Tuning a nanobody against a GNAT family acetyltransferase

The starting design is a 113-residue nanobody modelled against a helix and neighbouring loops of a GNAT family N-acetyltransferase from Carnobacteriaceae. Every structure and outcome here is computed, and no binding has been measured.

Target: MITYSMTKEITDEQLRQLYTSVGWCAYTNTFDDLSILLDKAIQVITAWDDNKLVGLIRTIGDGVYVEVIQDLLVLPEYQGNGIGKYLLTRACEGAEDKKQVFLLTESGAENKKALSFYSKQPYFSAFSGISITGFYKTQHILK

Starting binder: EVQLVESGGGVVQPGGSLRLSCVASRITDGPRTMAWYRQTPGNQRDWLATILRRGSTNYADSVKGRFTVSRDNAKNTVYLQMNSLRPEDTALYYCRDLLDDYWGQGTLVTVSS

A model of the two together, with the target as the first chain:
């Protein structure tokens, strides 16, 4: 039975197990303690199979006007069971008082499954359907 | 378990209006994020509109400007106001609890002259 929690009291070991299972090496390579990802988060919502962390959504923002859905992770063996939909719905509910809510993800063919999932969710418009464009900069973070 | 009952469907002429209701019961954790869908025979259910717990909304392009979703949390009810109805709006209309993925049984809307 899957249960959900809004606690930020999550161990580094639990976070590393989840993030490495989905191949998100950028965070695990950058930080010695992944709990630092939660310190500035606006929302952290987790999914549990007993004591096993099986899913997480993390949002960031200014707490006032804008919120960004930054991470949505579900263990591969738990995908397709509605966990991602539940986490996303709760995050959208928690961000209801924000004027702008964004989700950014890679647009390439290697991200096709995630793009298909997000496009089916009844919360968002793609940038191509509205008058918004994006620019970004990526940098290496040195120790 | 949440139970959802739609009502307000009927027969209406093109250009007419209807207001659908979705009453939710057995709710234990406050108002639910709800959506309206419709389905024609042999097709998948199409999303129309979403309303969050506190009233924030978003709409499918096909109905934006003609349909309005609203809620009365004191009555655990979500509404779909449908204006400027067209024959292609003829369908079975469902409400859906997006959090736990429950559906109502649907209410039939027929738009014909």
């Amino acid at each position: 039975m899957i249960t959900y929690s809004m606690t930020k009291e999550i161990t580094d070991e639990q976070l590393r197990q989840l993030y490495t299972s989905v191949g998100w090496c950028a965070y695990t390579n950058t930080f010695d303690d992944l709990s630092i990802l939660l310190d500035k988060a606006i929302q952290v919502i987790t999914a549990w199979d007993d004591n096993k962390l099986v899913g997480l959504i993390r949002t960031i923002g200014d707490g006032v006007y804008v919120e960004v859905i930054q991470d949505l992770l579900v263990l591969p063996e738990y995908q397709g069971n509605g966990i991602g939909k539940y986490l996303l719905t709760r995050a959208c509910e928690g961000a209801e008082d924000k004027k702008q809510v964004f989700l950014l993800t890679e647009s390439g063919a290697e991200n096709k499954k995630a793009l298909s999932f997000y496009s089916k969710q009844p919360y968002f418009s793609a940038f191509s359907g509205i008058s918004i464009t994006g620019f970004y900069k990526t940098q290496h973070i040195l120790k | 378990e949440v139970q959802l009952v739609e009502s307000g469907g009927g027969v209406v002429q093109p250009g007419g209006s209807l207001r659908l209701s979705c009453v939710a019961s057995r709710i234990t954790d406050g108002p639910r994020t709800m959506a309206w869908y419709r389905q024609t025979p042999g097709n998948q259910r199409d999303w129309l509109a979403t309303i969050l717990r506190r009233g924030s909304t978003n709409y499918a392009d096909s109905v934006k400007g003609r349909f309005t979703v609203s809620r009365d949390n004191a009555k655990n009810t979500v509404y779909l106001q449908m204006n400027s109805l067209r024959p292609e709006d003829t369908a079975l209309y469902y409400c859906r609890d997006l959090l736990d993925d429950y559906w109502g049984q649907g209410t039939l809307v027929t738009v014909s002259s």

Residues are numbered sequentially along each chain, not by an antibody scheme. The binder's CDR2 gathers around the target's E93 and E96, with R53 and R54 forming salt bridges. Binder T33, in CDR1, meets the target helix at T89 and E93, while L99, in CDR3, rests on Y86, T89 and R90. Binder W47, T50, L52, N58 and L98 surround the target's loop residues P122 and Y123.

Trial 1 changes L to E at position 99. Next to the starting design, this variant is predicted to bind far worse. The leucine lay against the target's Y86, T89 and R90, and the glutamate variant has no reliable pose. Even with an arginine nearby, a charge seems a poor substitute for nonpolar contact. The change is dropped.

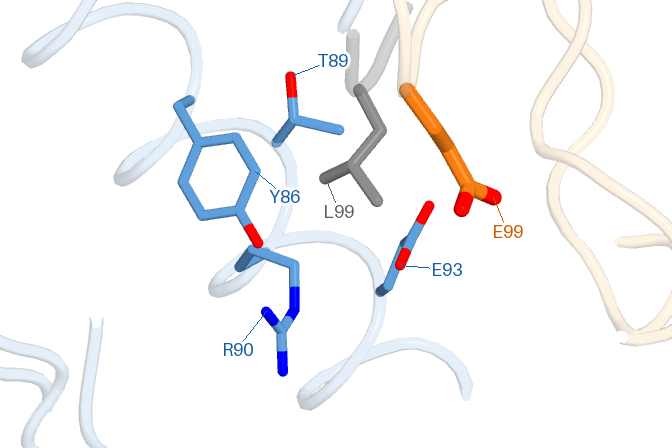
L to E at position 99 beside Y86, T89, R90 and E93, with the old side chain gray, the new one orange and target residues blue. The close-ups each come from a single predicted structure, whose polar contacts are dashed; a bond that most other predictions lack is treated as absent in the text.

Trial 2 changes D to T at position 100, in CDR3. The binder appears, in the model, to bind about as tightly. The aspartate only grazed target Y86, and threonine makes no lasting contact. Binder D29 gains a salt bridge to target R90, while binder T33 leaves target T89. The starting design is retained.

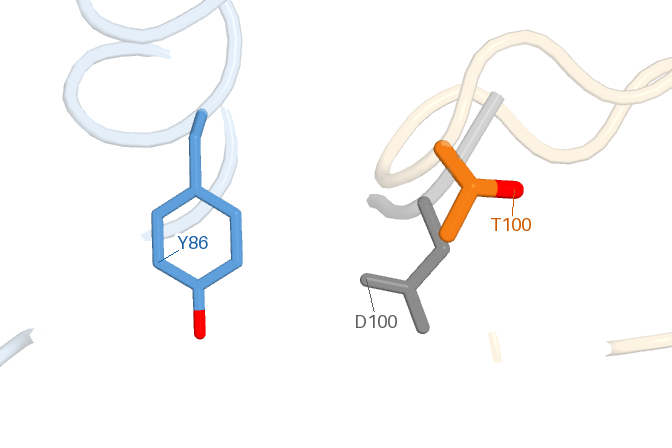
D to T at position 100, near target Y86.

Trial 3 changes R to S at position 53 and G to L at position 55. Contact with the target is expected to weaken. Serine cannot replace the arginine's salt bridge to target E93, and leucine may disturb the backbone hydrogen bond from position 55 to target E96. The pose is uncertain, neither change can be singled out, and both are discarded.

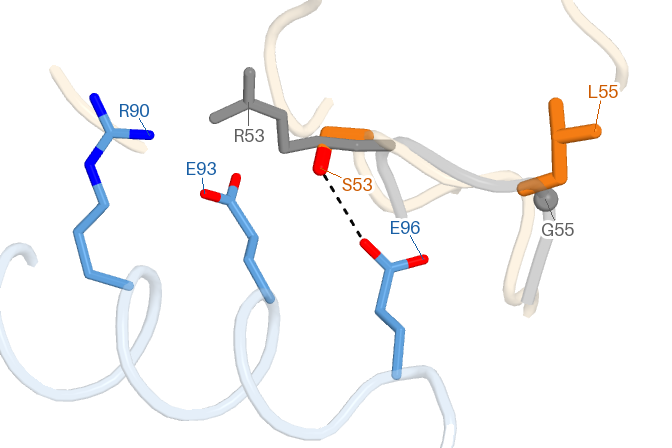
R to S at position 53 and G to L at position 55, with target R90, E93 and E96.

Trial 4 changes T to K at position 33 and D to I at position 100. Predicted affinity falls sharply, and no dependable pose emerges. The threonine sat against the target helix and hydrogen-bonded to E93, where a long lysine may not fit. Position 100 tolerated threonine, which casts suspicion on the lysine, but isoleucine is untested alone. Neither is kept.

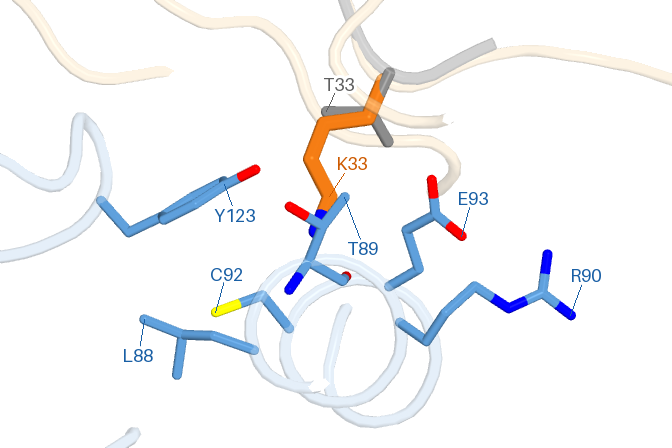
T to K at position 33, laid onto the earlier design's pose, with target T89, R90, E93 and their neighbours.

Trial 5 changes T to E at position 50 and R to N at position 53. The variant is predicted to bind far worse, with no settled placement. Glutamate puts a charge where threonine touched target Y123 and hydrogen-bonded to the P122 backbone, and asparagine cannot form a salt bridge with target E93. Either could be responsible, and both are dropped.

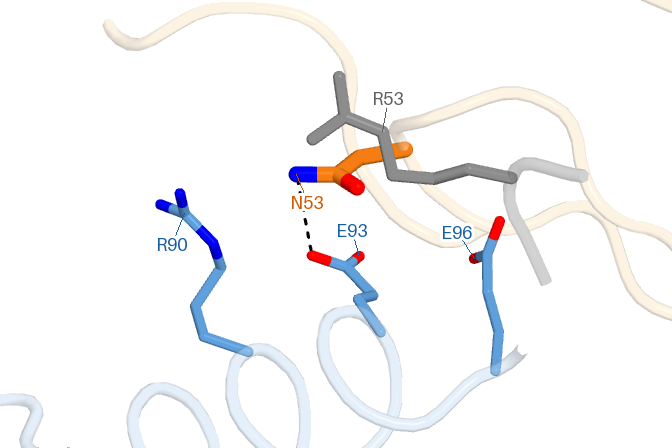
R to N at position 53, with target R90, E93 and E96.

Trial 6 changes R to S at position 53 and S to G at position 56. The binder appears to bind much less tightly in the model, which cannot place it reliably. The pair removes both the charge facing target E93 and a hydroxyl that bonded to target E96. It is discarded. Every variant lacking R53 has fared poorly, though always with a second change.

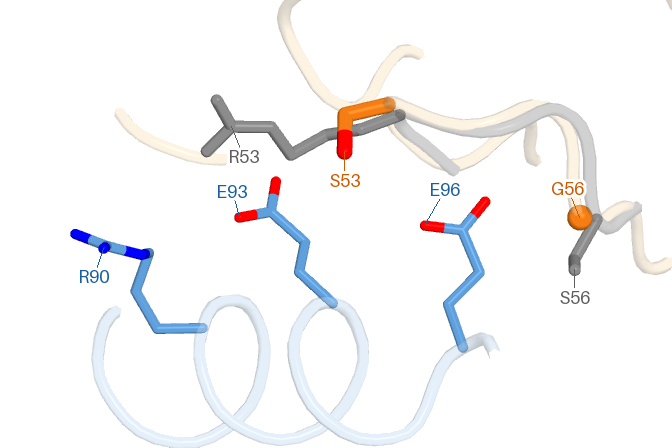
R to S at position 53 and S to G at position 56, with target R90, E93 and E96.

Trial 7 changes L to N at position 52. Contact with the target is expected to weaken greatly. The leucine lay against target E96 and Y123, and the asparagine variant finds no convincing pose. A small polar amide probably cannot supply the nonpolar surface this spot needs, so leucine stays.

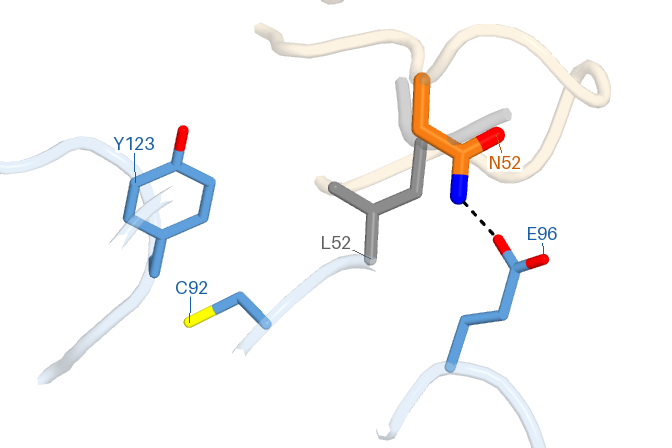
L to N at position 52, with target C92, E96 and Y123.

Trial 8 changes M to V at position 34, in CDR1. Predicted affinity rises. Neither residue makes lasting contact with the target. Binder N58 gains a hydrogen bond to the target's Y123 backbone, and binder T33 slips off target T89. Valine may subtly reposition the loops, but the contacts do not settle the cause. This becomes the best design so far.

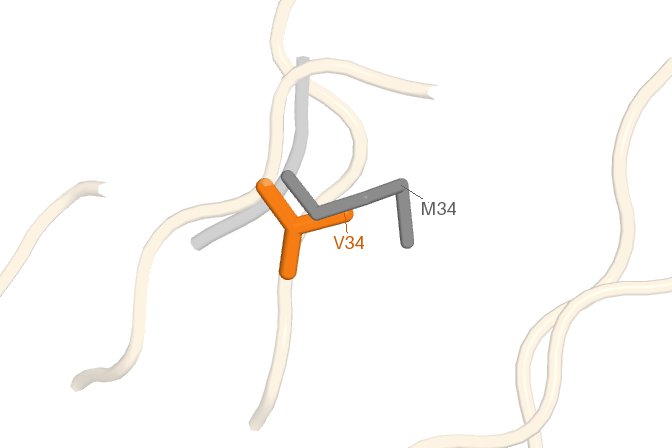
M to V at position 34, with no target residue close enough to be drawn.

Trial 9 changes L to I at position 99. Next to the best design so far, the variant is predicted to bind worse. Leucine reached target Y86, T89 and R90, whereas isoleucine reaches only R90. Branching closer to the backbone seems to cost contact in this setting, and the change is set aside.

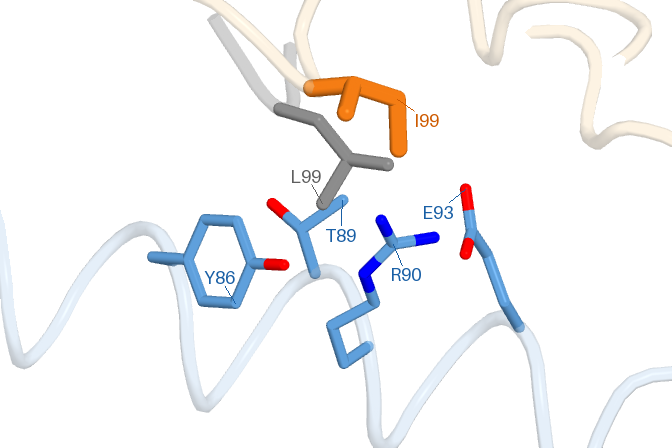
L to I at position 99, with target Y86, T89, R90 and E93.

Trial 10 changes G to Y at position 55 and D to E at position 101. The modelled binder appears to hold about as tightly. Tyrosine keeps the backbone bond to target E96 and adds packing and hydrogen bonding there, but glutamate loses the aspartate's salt bridge to target K85. Gains and losses, including others elsewhere, may cancel. Neither change is adopted.

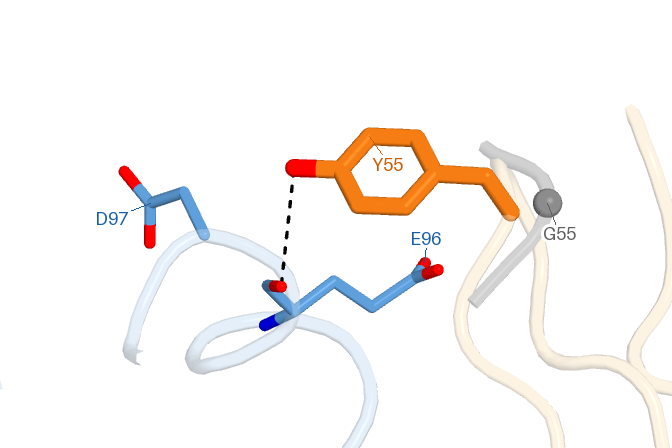
G to Y at position 55, with target E96 and D97.

Trial 11 changes T to N at position 33 and A to V at position 35. Contact is expected to weaken greatly, and the pose becomes unreliable. Asparagine may miss the threonine's hydrogen bond to target E93, while valine adds bulk where alanine just brushed target P122. Their effects cannot be separated, and both are dropped.

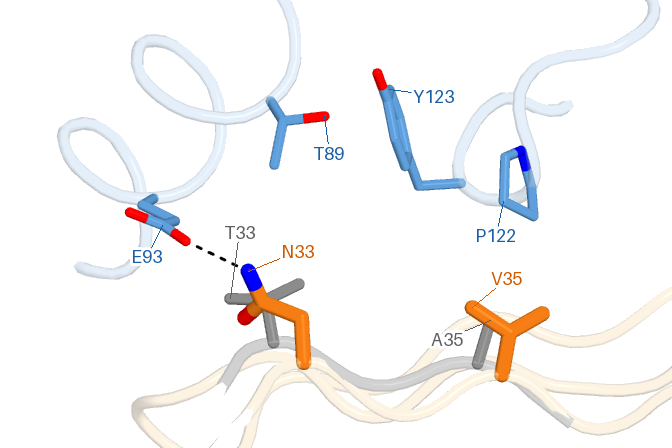
T to N at position 33 and A to V at position 35, with target T89, E93, P122 and Y123.

Trial 12 changes L to Y at position 52 and D to N at position 101. Predicted affinity falls. Tyrosine extends the leucine's contacts to target C92 and E93, but neutral asparagine gives up the salt bridge to target K85. Binder T50 and N58 also lose contacts around target P122 and Y123. The broader packing apparently does not make up for these losses, and the pair is discarded.

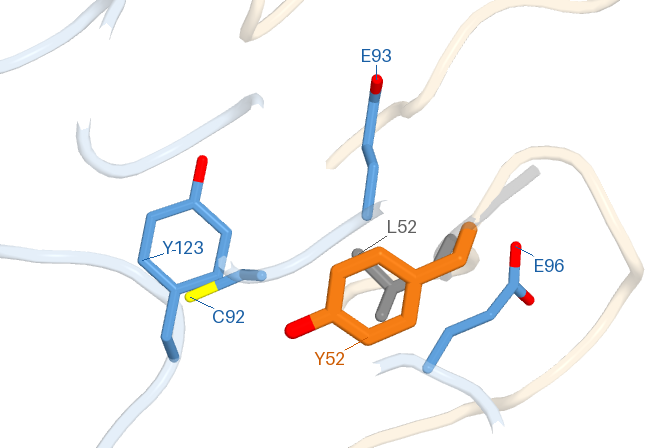
L to Y at position 52, with target C92, E93, E96 and Y123.

Trial 13 changes L to F at position 52 and D to E at position 101. This variant is predicted to bind better. Phenylalanine adds target C92 and E93 to the leucine's contacts with E96 and Y123, and binder W47 gains a hydrogen bond to the target's P122 backbone. Glutamate again loses the bridge to target K85. A ring without tyrosine's hydroxyl may suit this spot, although no variant isolates it. Both changes enter the best design so far.

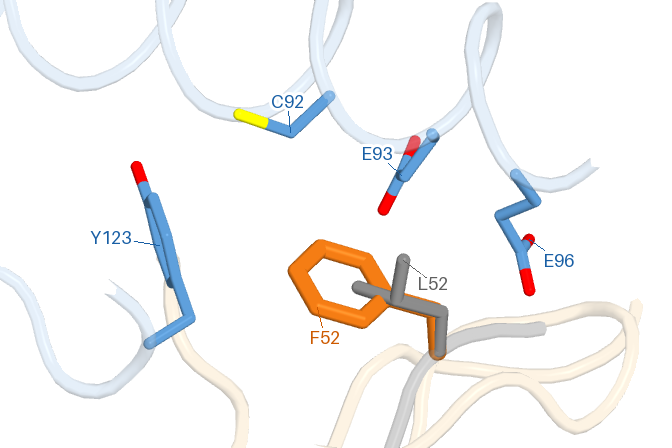
L to F at position 52, with target C92, E93, E96 and Y123.

Trial 14 changes L to F at position 98. The binder appears to bind much less tightly in the model, with no trustworthy pose. Leucine fitted among target T89, P122 and Y123 and made a backbone hydrogen bond to K85. A rigid ring is probably too bulky between helix and loop, so leucine stays.

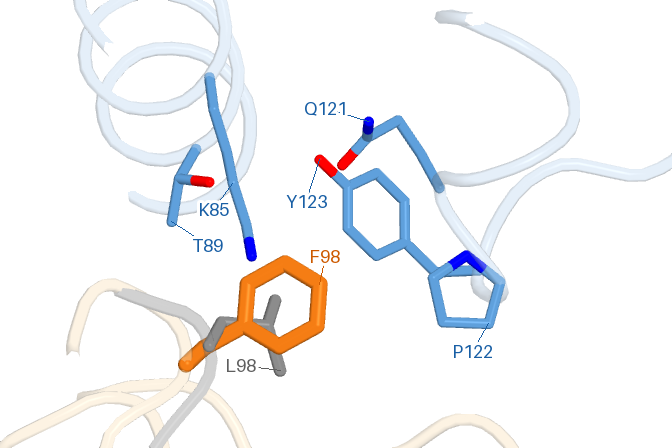
L to F at position 98, with target K85, T89, Q121, P122 and Y123.

Trial 15 changes N to L at position 58. Contact is expected to weaken greatly. Both side chains lie against target Y123, although binder W47 now loses its contact with that residue. Leucine cannot make the hydrogen bonds asparagine made in earlier designs, but the modest contact shifts do not explain so large a drop. Asparagine is retained.

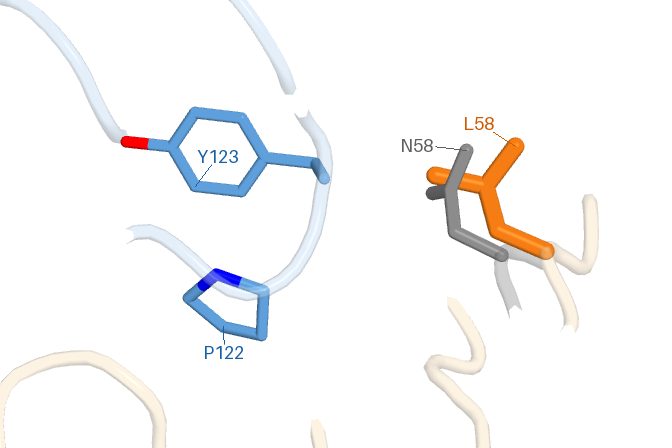
N to L at position 58, with target P122 and Y123.

Trial 16 changes G to Y at position 55 and L to I at position 99. Predicted affinity rises. Tyrosine lies against target E96 while preserving the backbone bond. Isoleucine touches target Y86, T89 and R90, where leucine had been touching K85, Y86 and T89. Binder D29 and E101 gain salt bridges to target R90 and K85, respectively. Neither change brought improvement in its earlier trial, so their value seems to depend on the surrounding residues. Both join the best design so far.

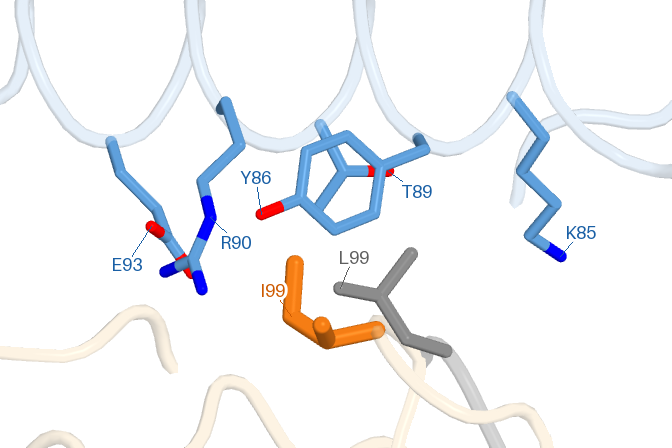
L to I at position 99, with target K85, Y86, T89, R90 and E93.

Trial 17 changes Y to F at position 55 and L to E at position 98. The variant is predicted to bind far worse. Phenylalanine keeps only the backbone bond to target E96. Glutamate forms a salt bridge with target K85 but abandons the leucine's contacts with P122 and Y123, and binder W47 and T50 lose hydrogen bonds to that loop. The new bridge seems a poor trade, though both changes may contribute. Neither is kept.

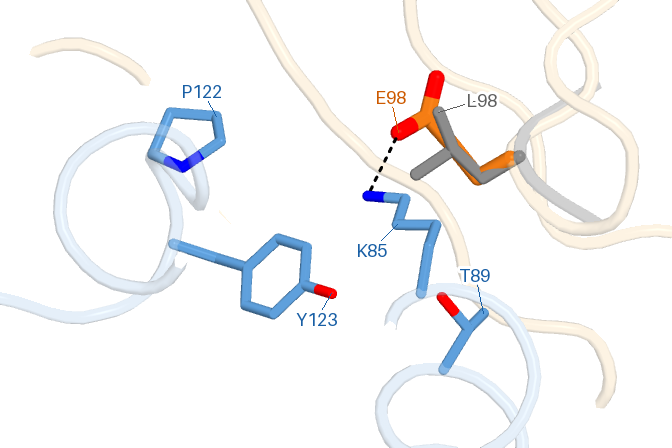
L to E at position 98, with target K85, T89, P122 and Y123.

The best design overall comes from trial 16 and carries V34, F52, Y55, I99 and E101. It is predicted to bind far better than the start, with a confidently modelled interface.

Final binder: EVQLVESGGGVVQPGGSLRLSCVASRITDGPRTVAWYRQTPGNQRDWLATIFRRYSTNYADSVKGRFTVSRDNAKNTVYLQMNSLRPEDTALYYCRDLIDEYWGQGTLVTVSS

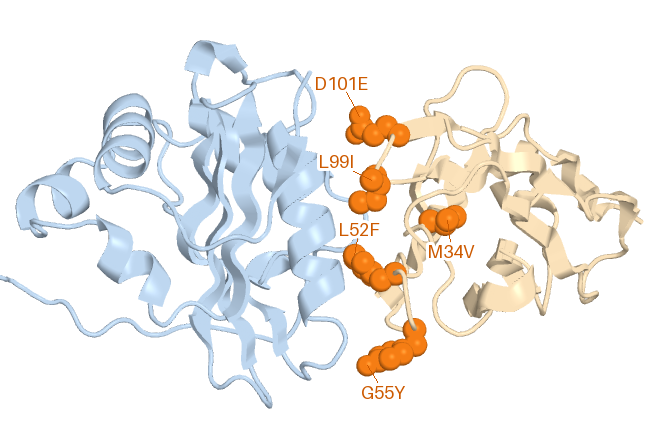
The final complex, with the target pale blue, the binder pale orange and side chains that differ from the start as orange spheres.

The predictions favor a binder that meets the target's E93 and E96 with positive charges and hydrogen bonds, supplied here by R53, R54, S56 and T33. They favor a large nonpolar side chain at binder position 52, with phenylalanine in the best design, and leucine at 98, both against target Y123. Binder W47, T50 and N58 hydrogen-bond to the backbone of that same target loop. Position 99 needs an aliphatic side chain on the target helix, with the choice of leucine or isoleucine depending on context. Valine at binder position 34 helps without touching the target, while Y55 and the acidic D29 and E101 add contacts whose separate value is untested.

The predictions disfavor a small polar residue at binder position 52, a ring at 98, a negative charge at 99 and leucine at 58. Paired changes also caution against replacing T33 or R53, or putting a charge at 50 or 98.